# Side-chain swaps in a minibinder against adenylyl-sulfate kinase

An exposed leucine on a helix of adenylyl-sulfate kinase marked this site, with the starting binder's phenylalanines gathered around it. All structures and binding outcomes here were predicted by a model, not measured.

Target sequence: MERKQASCYWITGLSGSGKTTLSTFLADHVRSSGRAVVQLDGDELRGVLATDAYTREERIAIGMRYSRLCKLIASQGIDVVIGVIGLFEEIHRWNRENIPGYIEVFIDTPMDELQRRDPKGIYARAQSGNISNVAGVDLEVDYPADPHIHLRWEEGKEVHIMTAELVEKIASC

Starting binder, 64 residues: DDPDEDAELFLMVAEYMKKNGKSREDIRDFFKAFKKFAKENGLSFSEIKKLLKKIKKSFLFYFR

The predicted pose of the binder on its target:
Amino acid sequence: MERKQASCYWITGLSGSGKTTLSTFLADHVRSSGRAVVQLDGDELRGVLATDAYTREERIAIGMRYSRLCKLIASQGIDVVIGVIGLFEEIHRWNRENIPGYIEVFIDTPMDELQRRDPKGIYARAQSGNISNVAGVDLEVDYPADPHIHLRWEEGKEVHIMTAELVEKIASC
Amino acid sequence: DDPDEDAELFLMVAEYMKKNGKSREDIRDFFKAFKKFAKENGLSFSEIKKLLKKIKKSFLFYFR
Repeated sequence: MERKQASCYWITGLSGSGKTTLSTFLADHVRSSGRAVVQLDGDELRGVLATDAYTREERIAIGMRYSRLCKLIASQGIDVVIGVIGLFEEIHRWNRENIPGYIEVFIDTPMDELQRRDPKGIYARAQSGNISNVAGVDLEVDYPADPHIHLRWEEGKEVHIMTAELVEKIASC
Repeated sequence: DDPDEDAELFLMVAEYMKKNGKSREDIRDFFKAFKKFAKENGLSFSEIKKLLKKIKKSFLFYFR
């Protein structure tokens, strides 16, 4: 029996953009099609792979660990869905070159909408000076130049529309 | 760190792979690659166990 090439869905976006929701939906969708899938989350992986990393350089180093883990899993014919900030050009380039079946999904939500949502209170705490090195605020990021799937939030665009768009666009990959 | 729990976790991941049509060689290759990954990233036993638990959780959710 020949192994089918696995897909690695790198779901990237700023904090509060809906990465976890879309990742969970996509992982469930992949499972319903009968494929083995591992869902990973950048916040949970930080707790496991345990280096406090807040500077751009430190976050790139940790993100590369996530990329290597994704490659390990995908190379065994198991689909990967990872929700991660991971907005660094060096990581995106490595993934394209090194992860078989890599599919880059960018959730593009404007900062004013992220600040309005602020489900974890991260942006409010950054604004009050209680935390620093927040991606897209005081920590510089690189938005994907040419993601395979670009999901743009717009006023009135509910999450179920975003998930439907994600599934439709994955079918075209 | 409970060695019986660690062995049980390893066997559960391997059993999941077997149920999904992965050969004994596929399973061996996965854990060989996983050990290499852990070494390259300097993971402690505790970190390895936590990572395998997250991988196992994803697999168990698949079988629901």

That leucine, target Leu72, lay against the binder's second helix. The third helix reached target Glu44 and the strand around Val38, while the tail met target Arg31.

## Y16F, F37L and F61M

Binder Phe37 rested on target Arg68, Leu69 and Leu72, binder Phe61 met target Arg31, and binder Tyr16 had no steady partner. The candidate ranked lower than the start and could not be placed confidently. Losing the ring at 37 may have mattered, though the swaps were not separated.

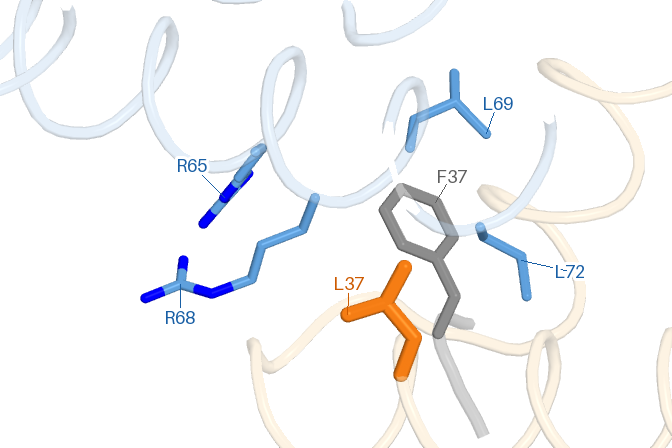
F37L near target Arg65, Arg68, Leu69 and Leu72, with the old side chain gray, the new one orange and target residues blue. These views use one predicted model apiece and draw its polar contacts as dashes; the text counts only contacts that most of the models share.

## K54I

Lys54, on the binder's third helix, formed a salt bridge with target Glu44. The swap ranked far higher and became the current lead. Ile54 packed against Glu44 while binder Lys57 took over the bridge, although some packing elsewhere was lost. The binder probably gained by adding nonpolar surface here while keeping a charge pair.

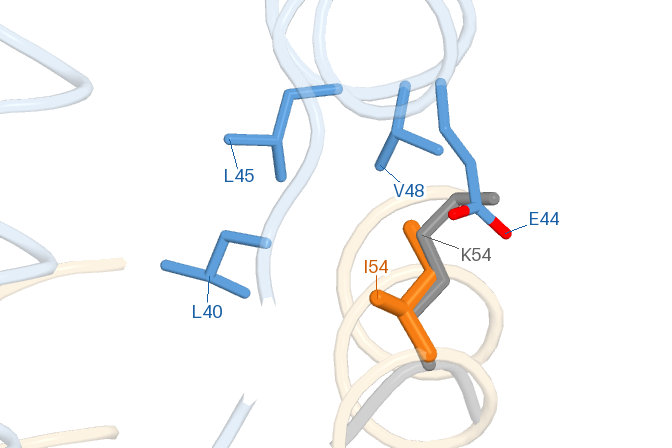
K54I beside target Leu40, Glu44, Leu45 and Val48.

## S58D

Binder Ser58 touched target Val38 and hydrogen-bonded to target Arg31 and the Gln39 backbone. Aspartate was predicted to be very harmful. It kept the Gln39 bond and formed a salt bridge with Arg31, which perhaps could not repay the cost of stripping water from a carboxylate beside the strand.

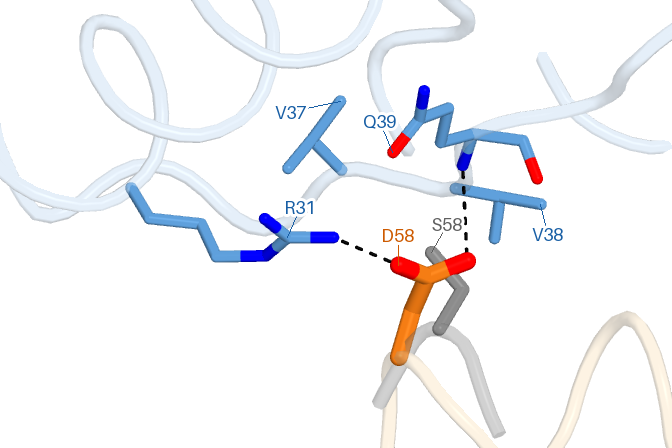
S58D with target Arg31, Val37, Val38 and Gln39.

## F30W and I54R

Binder Phe30 lay against target Gln76, and binder Ile54 against target Glu44. This pair ranked far lower. No reliable binding arrangement emerged, so neither tryptophan's bulk nor arginine's charge could be singled out.

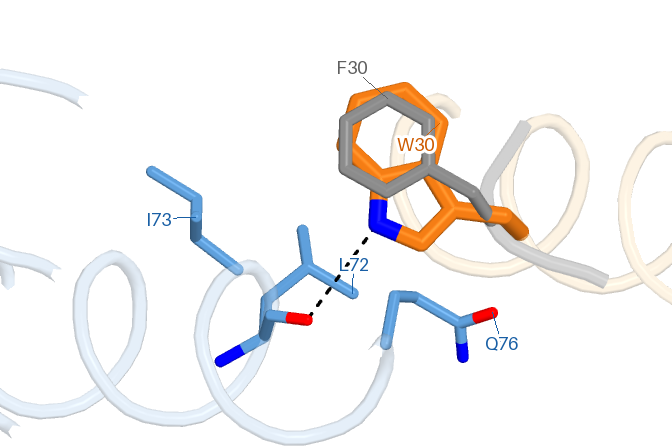
F30W near target Leu72, Ile73 and Gln76.

## Y16F and E47V

Tyr16, on the binder's first helix, touched target Ala36 and hydrogen-bonded to the target's Val37 backbone; binder Glu47 grazed target Val48. The ranking hardly moved, and neither swap was kept. Phe16 retained Ala36 without the hydrogen bond and Val47 settled onto Val48, so gains and losses may have cancelled.

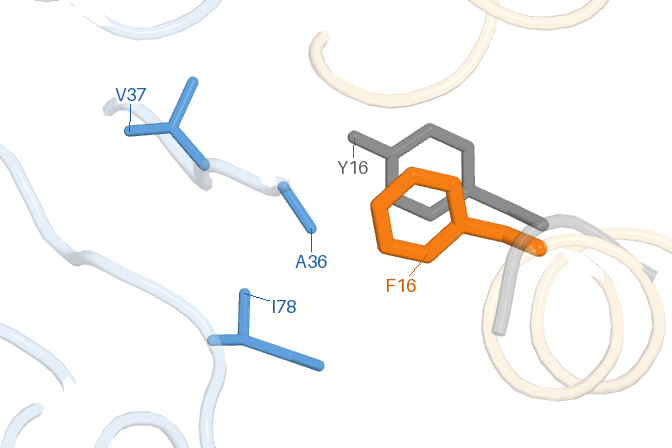
Y16F beside target Ala36, Val37 and Ile78.

## I54V, K57L and S58E

Binder Ile54 and Lys57 engaged target Glu44, while binder Ser58 bonded to target Arg31 and Gln39. The candidate fell far below the current lead. Val54 made only glancing contacts, Leu57 had no steady partner, and Glu58 paired with Arg31. A loosened hold on Glu44 and another acid at 58 were both plausible causes.

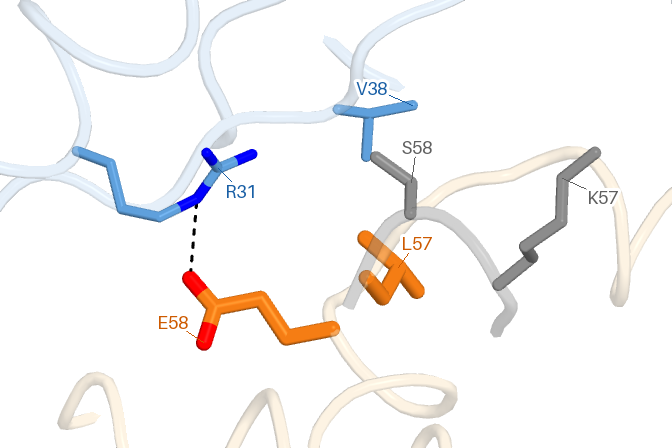
S58E and K57L near target Arg31 and Val38, with the old binder laid onto the new pose.

## F61W

In the binder's tail, Phe61 leaned on target Arg31. Tryptophan was predicted to be harmless but was not adopted. It made the same contact, suggesting that a larger ring had little to add.

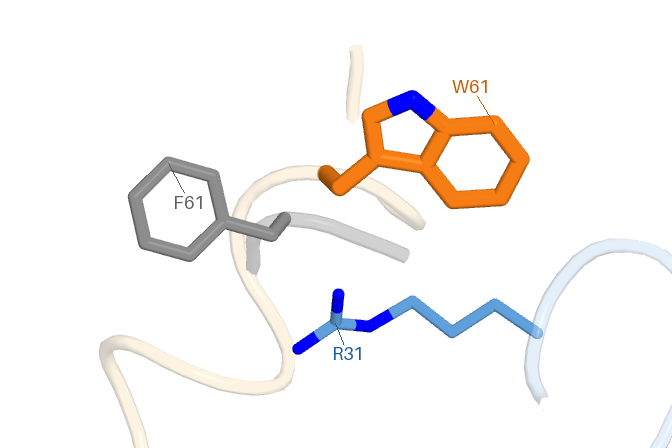
F61W beside target Arg31.

## F34Y and L43Q

Binder Phe34 covered target Leu72, and Leu43, in a binder loop, met target Leu49. Together the swaps ranked far lower, leaving the binder's placement uncertain. Both put polar groups at leucine contacts, where they may have lacked hydrogen-bond partners.

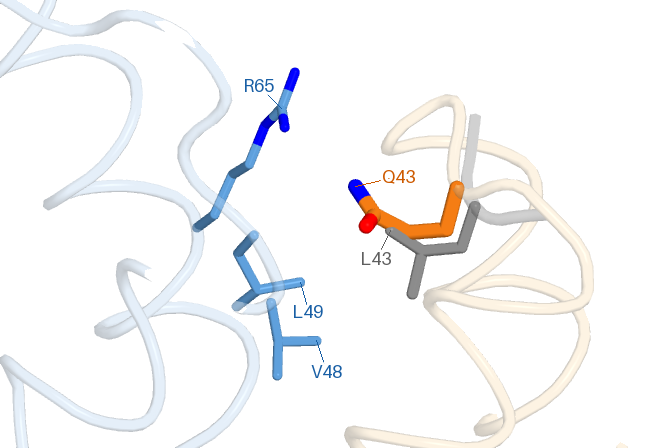
L43Q near target Val48, Leu49 and Arg65.

## N20A

Asn20, on the binder's first helix, sat against target Ala36. Alanine ranked higher and joined K54I in the current lead. It only brushed Ala36, and no new contact explained the gain.

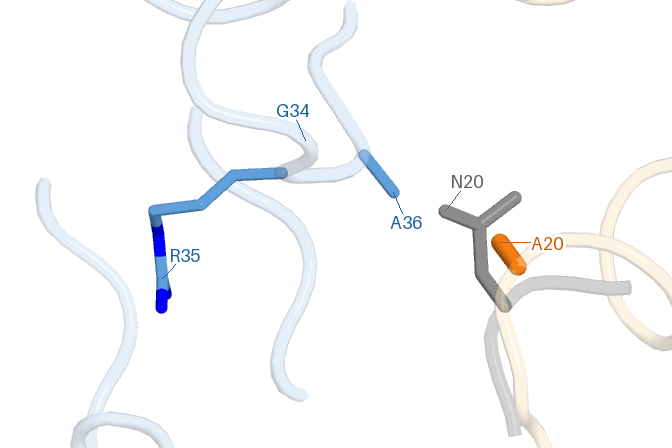
N20A with target Gly34, Arg35 and Ala36.

## F37V

Binder Phe37 now spanned target Leu49, Arg68, Leu69 and Leu72. Valine was predicted to be very harmful, and the model found no convincing complex. A short, branched side chain probably could not fill the ring's space.

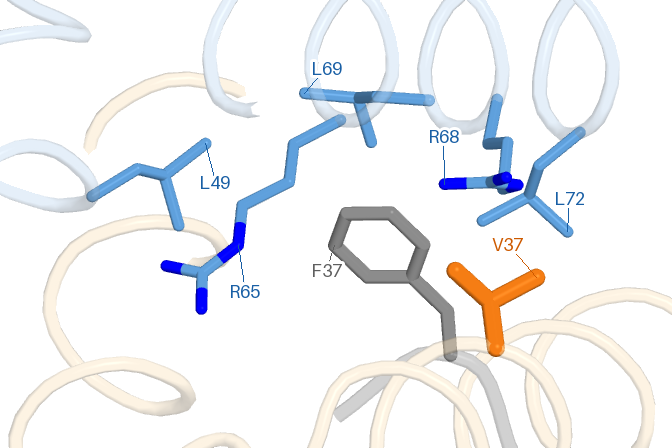
F37V among target Leu49, Arg65, Arg68, Leu69 and Leu72.

## K22T

Lys22, in the loop after the binder's first helix, hydrogen-bonded to the backbone of target Gly77. The candidate ranked lower. Threonine merely skimmed target Ala36, apparently too short to keep the bond or replace it with packing.

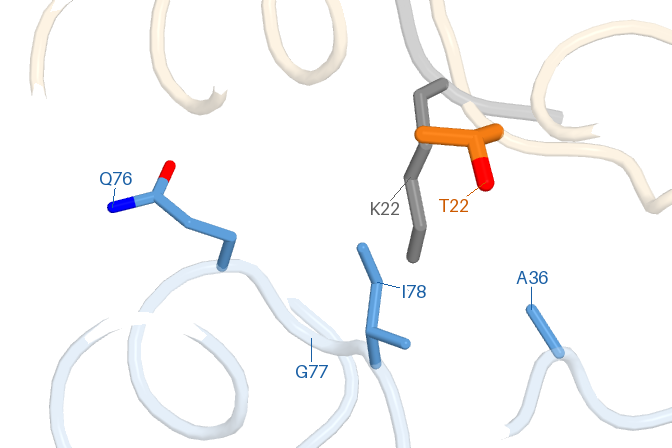
K22T near target Ala36, Gln76, Gly77 and Ile78.

## F34V

Phe34 contacted target Leu72 from the binder's second helix. Valine ranked about level, leaving the current lead in place. It still reached Leu72, now joined by binder Ala33, so the ring seemed dispensable.

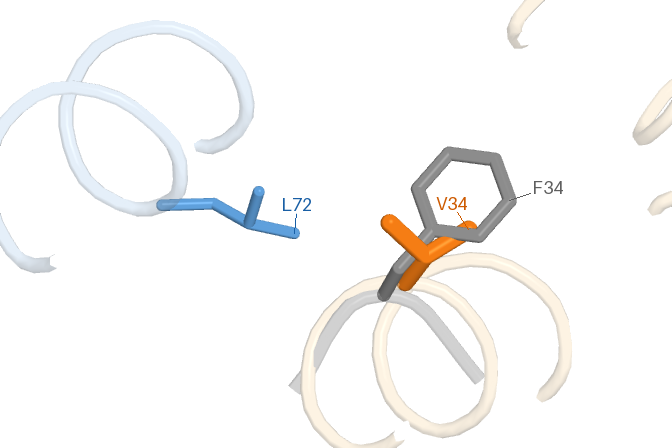
F34V beside target Leu72.

## F34H

The same binder phenylalanine, resting on target Leu72, became histidine. This swap was predicted to be harmful. The contact survived and neighbouring residues added packing, which suggested that the cost lay in histidine's polarity against a greasy surface.

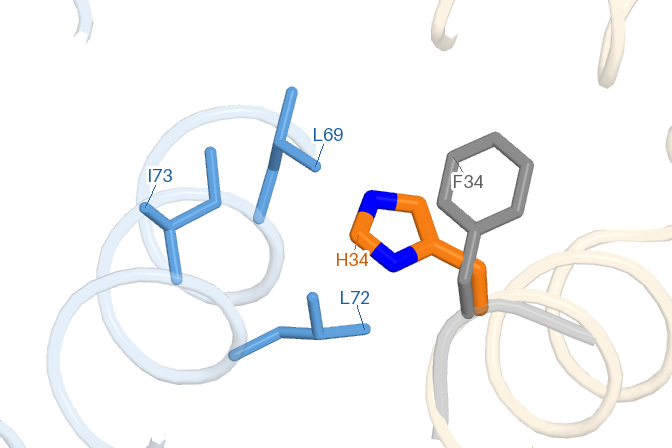
F34H with target Leu69, Leu72 and Ile73.

## I55W

Ile55, on the binder's third helix, touched target Val38. With tryptophan, the design ranked lower. The ring reached target Ile73 as well as Val38, but its bulk may have strained the fit.

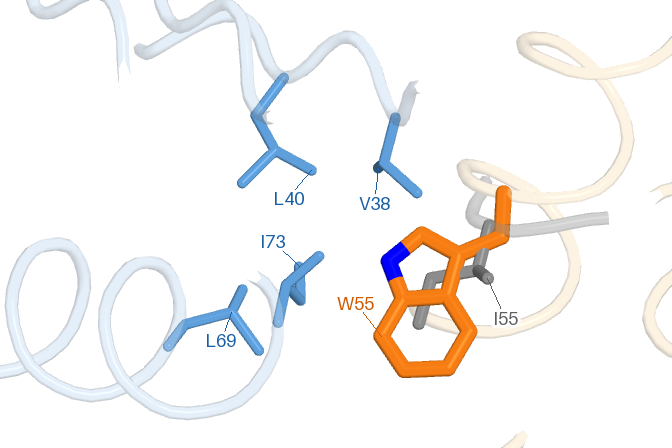
I55W near target Val38, Leu40, Leu69 and Ile73.

## L43K and F61E

Binder Leu43 lay on target Leu49, and binder Phe61 on target Arg31. The prediction was strongly unfavorable. Glu61 formed a salt bridge with Arg31, while Lys43 lost steady contact. Uncovering Leu49 was a plausible cause, though the tail also lost a ring.

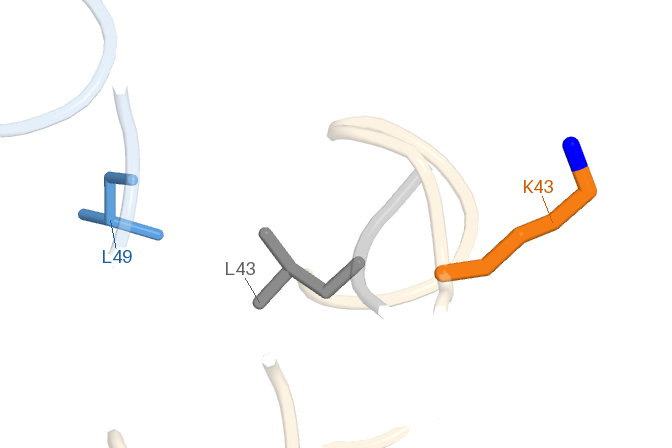
L43K beside target Leu49.

## D26E, F37Y and N41E

Along the binder's second helix, Asp26 grazed target Gln76, Phe37 occupied the leucine patch, and Asn41 touched target Arg65. The candidate ranked higher, and all three swaps were carried forward.

Glu26 formed a salt bridge with target Arg3, and Glu41 with target Arg65 and Arg68. Tyr37 kept most of the ring's packing and hydrogen-bonded to the Arg65 backbone, while binder Phe30 gained target Ile78. Long acidic side chains probably suited these arginines, but no swap could be credited alone.

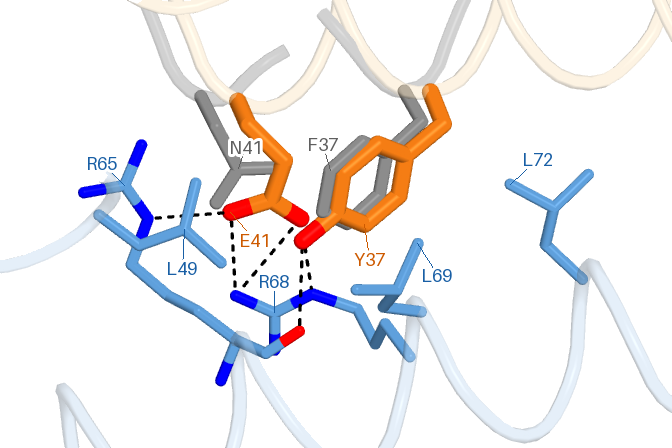
F37Y and N41E among target Leu49, Arg65, Arg68, Leu69 and Leu72.

## E41D, I54Y and Y62S

Binder Glu41 bridged target Arg65 and Arg68, binder Ile54 met target Glu44, and binder Tyr62 lay on target Arg31. The combination ranked lower. Asp41 kept the salt bridges but lost its packing and backbone hydrogen bond, and Ser62 scarcely reached the target. These and other losses may have outweighed Tyr54's wider packing and new hydrogen bonds.

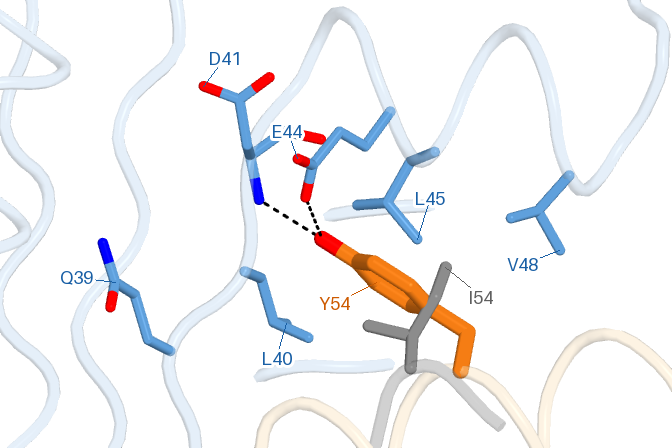
I54Y with target Gln39, Leu40, Asp41, Glu44, Leu45 and Val48.

## K22F and S58N

Binder Lys22 bonded to the backbone of target Gly77, and binder Ser58 engaged target Arg31, Val38 and Gln39. The pair was predicted to be helpful and entered the current lead.

Phe22 spread across target Arg3, Ala36, Gly77 and Ile78, and binder Gly21 gained a backbone hydrogen bond to Arg3. Asn58 lay against Gln39, their backbones hydrogen-bonded. Broad ring packing may have more than replaced lysine's bond while position 58 stayed neutral, but the contributions were not isolated.

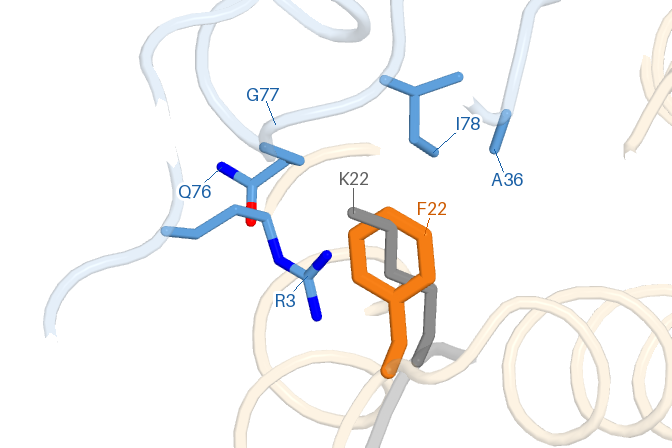
K22F among target Arg3, Ala36, Gln76, Gly77 and Ile78.

## The combined swaps: N20A, K22F, D26E, F37Y, N41E, K54I and S58N

That last candidate was the best overall, ranking far higher than the start with a confidently predicted interface.

Final binder: DDPDEDAELFLMVAEYMKKAGFSREEIRDFFKAFKKYAKEEGLSFSEIKKLLKIIKKNFLFYFR

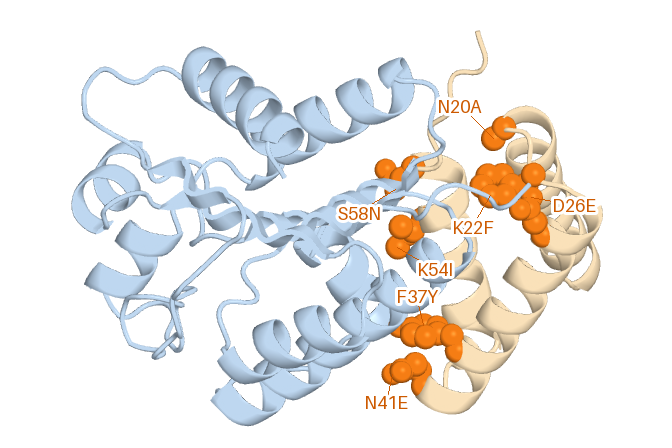
The final complex, with the target pale blue, the binder pale orange and side chains that differ from the start as orange spheres.

## What this target wants

The predictions favored an aromatic ring at binder position 37, over target Arg68, Leu69 and Leu72, and a nonpolar neighbour at 34, where valine sufficed. Isoleucine at 54 gave the one large gain, with binder Lys57 pairing with target Glu44. Leucine at 43 seemed worth keeping against target Leu49, although it was only replaced alongside other swaps.

Around that core, they favored alanine at 20 and, within combinations, phenylalanine at 22 and glutamates at 26 and 41 facing the target's arginines. Serine or asparagine suited position 58, where the final binder ran along the target strand, its Leu60 also pairing backbones with target Val37.

They disfavored a small side chain at 37, histidine at 34, threonine at 22, tryptophan at 55 and acids at 58. Charge pairing alone was not enough: every candidate that added a salt bridge to target Arg31 ranked far lower.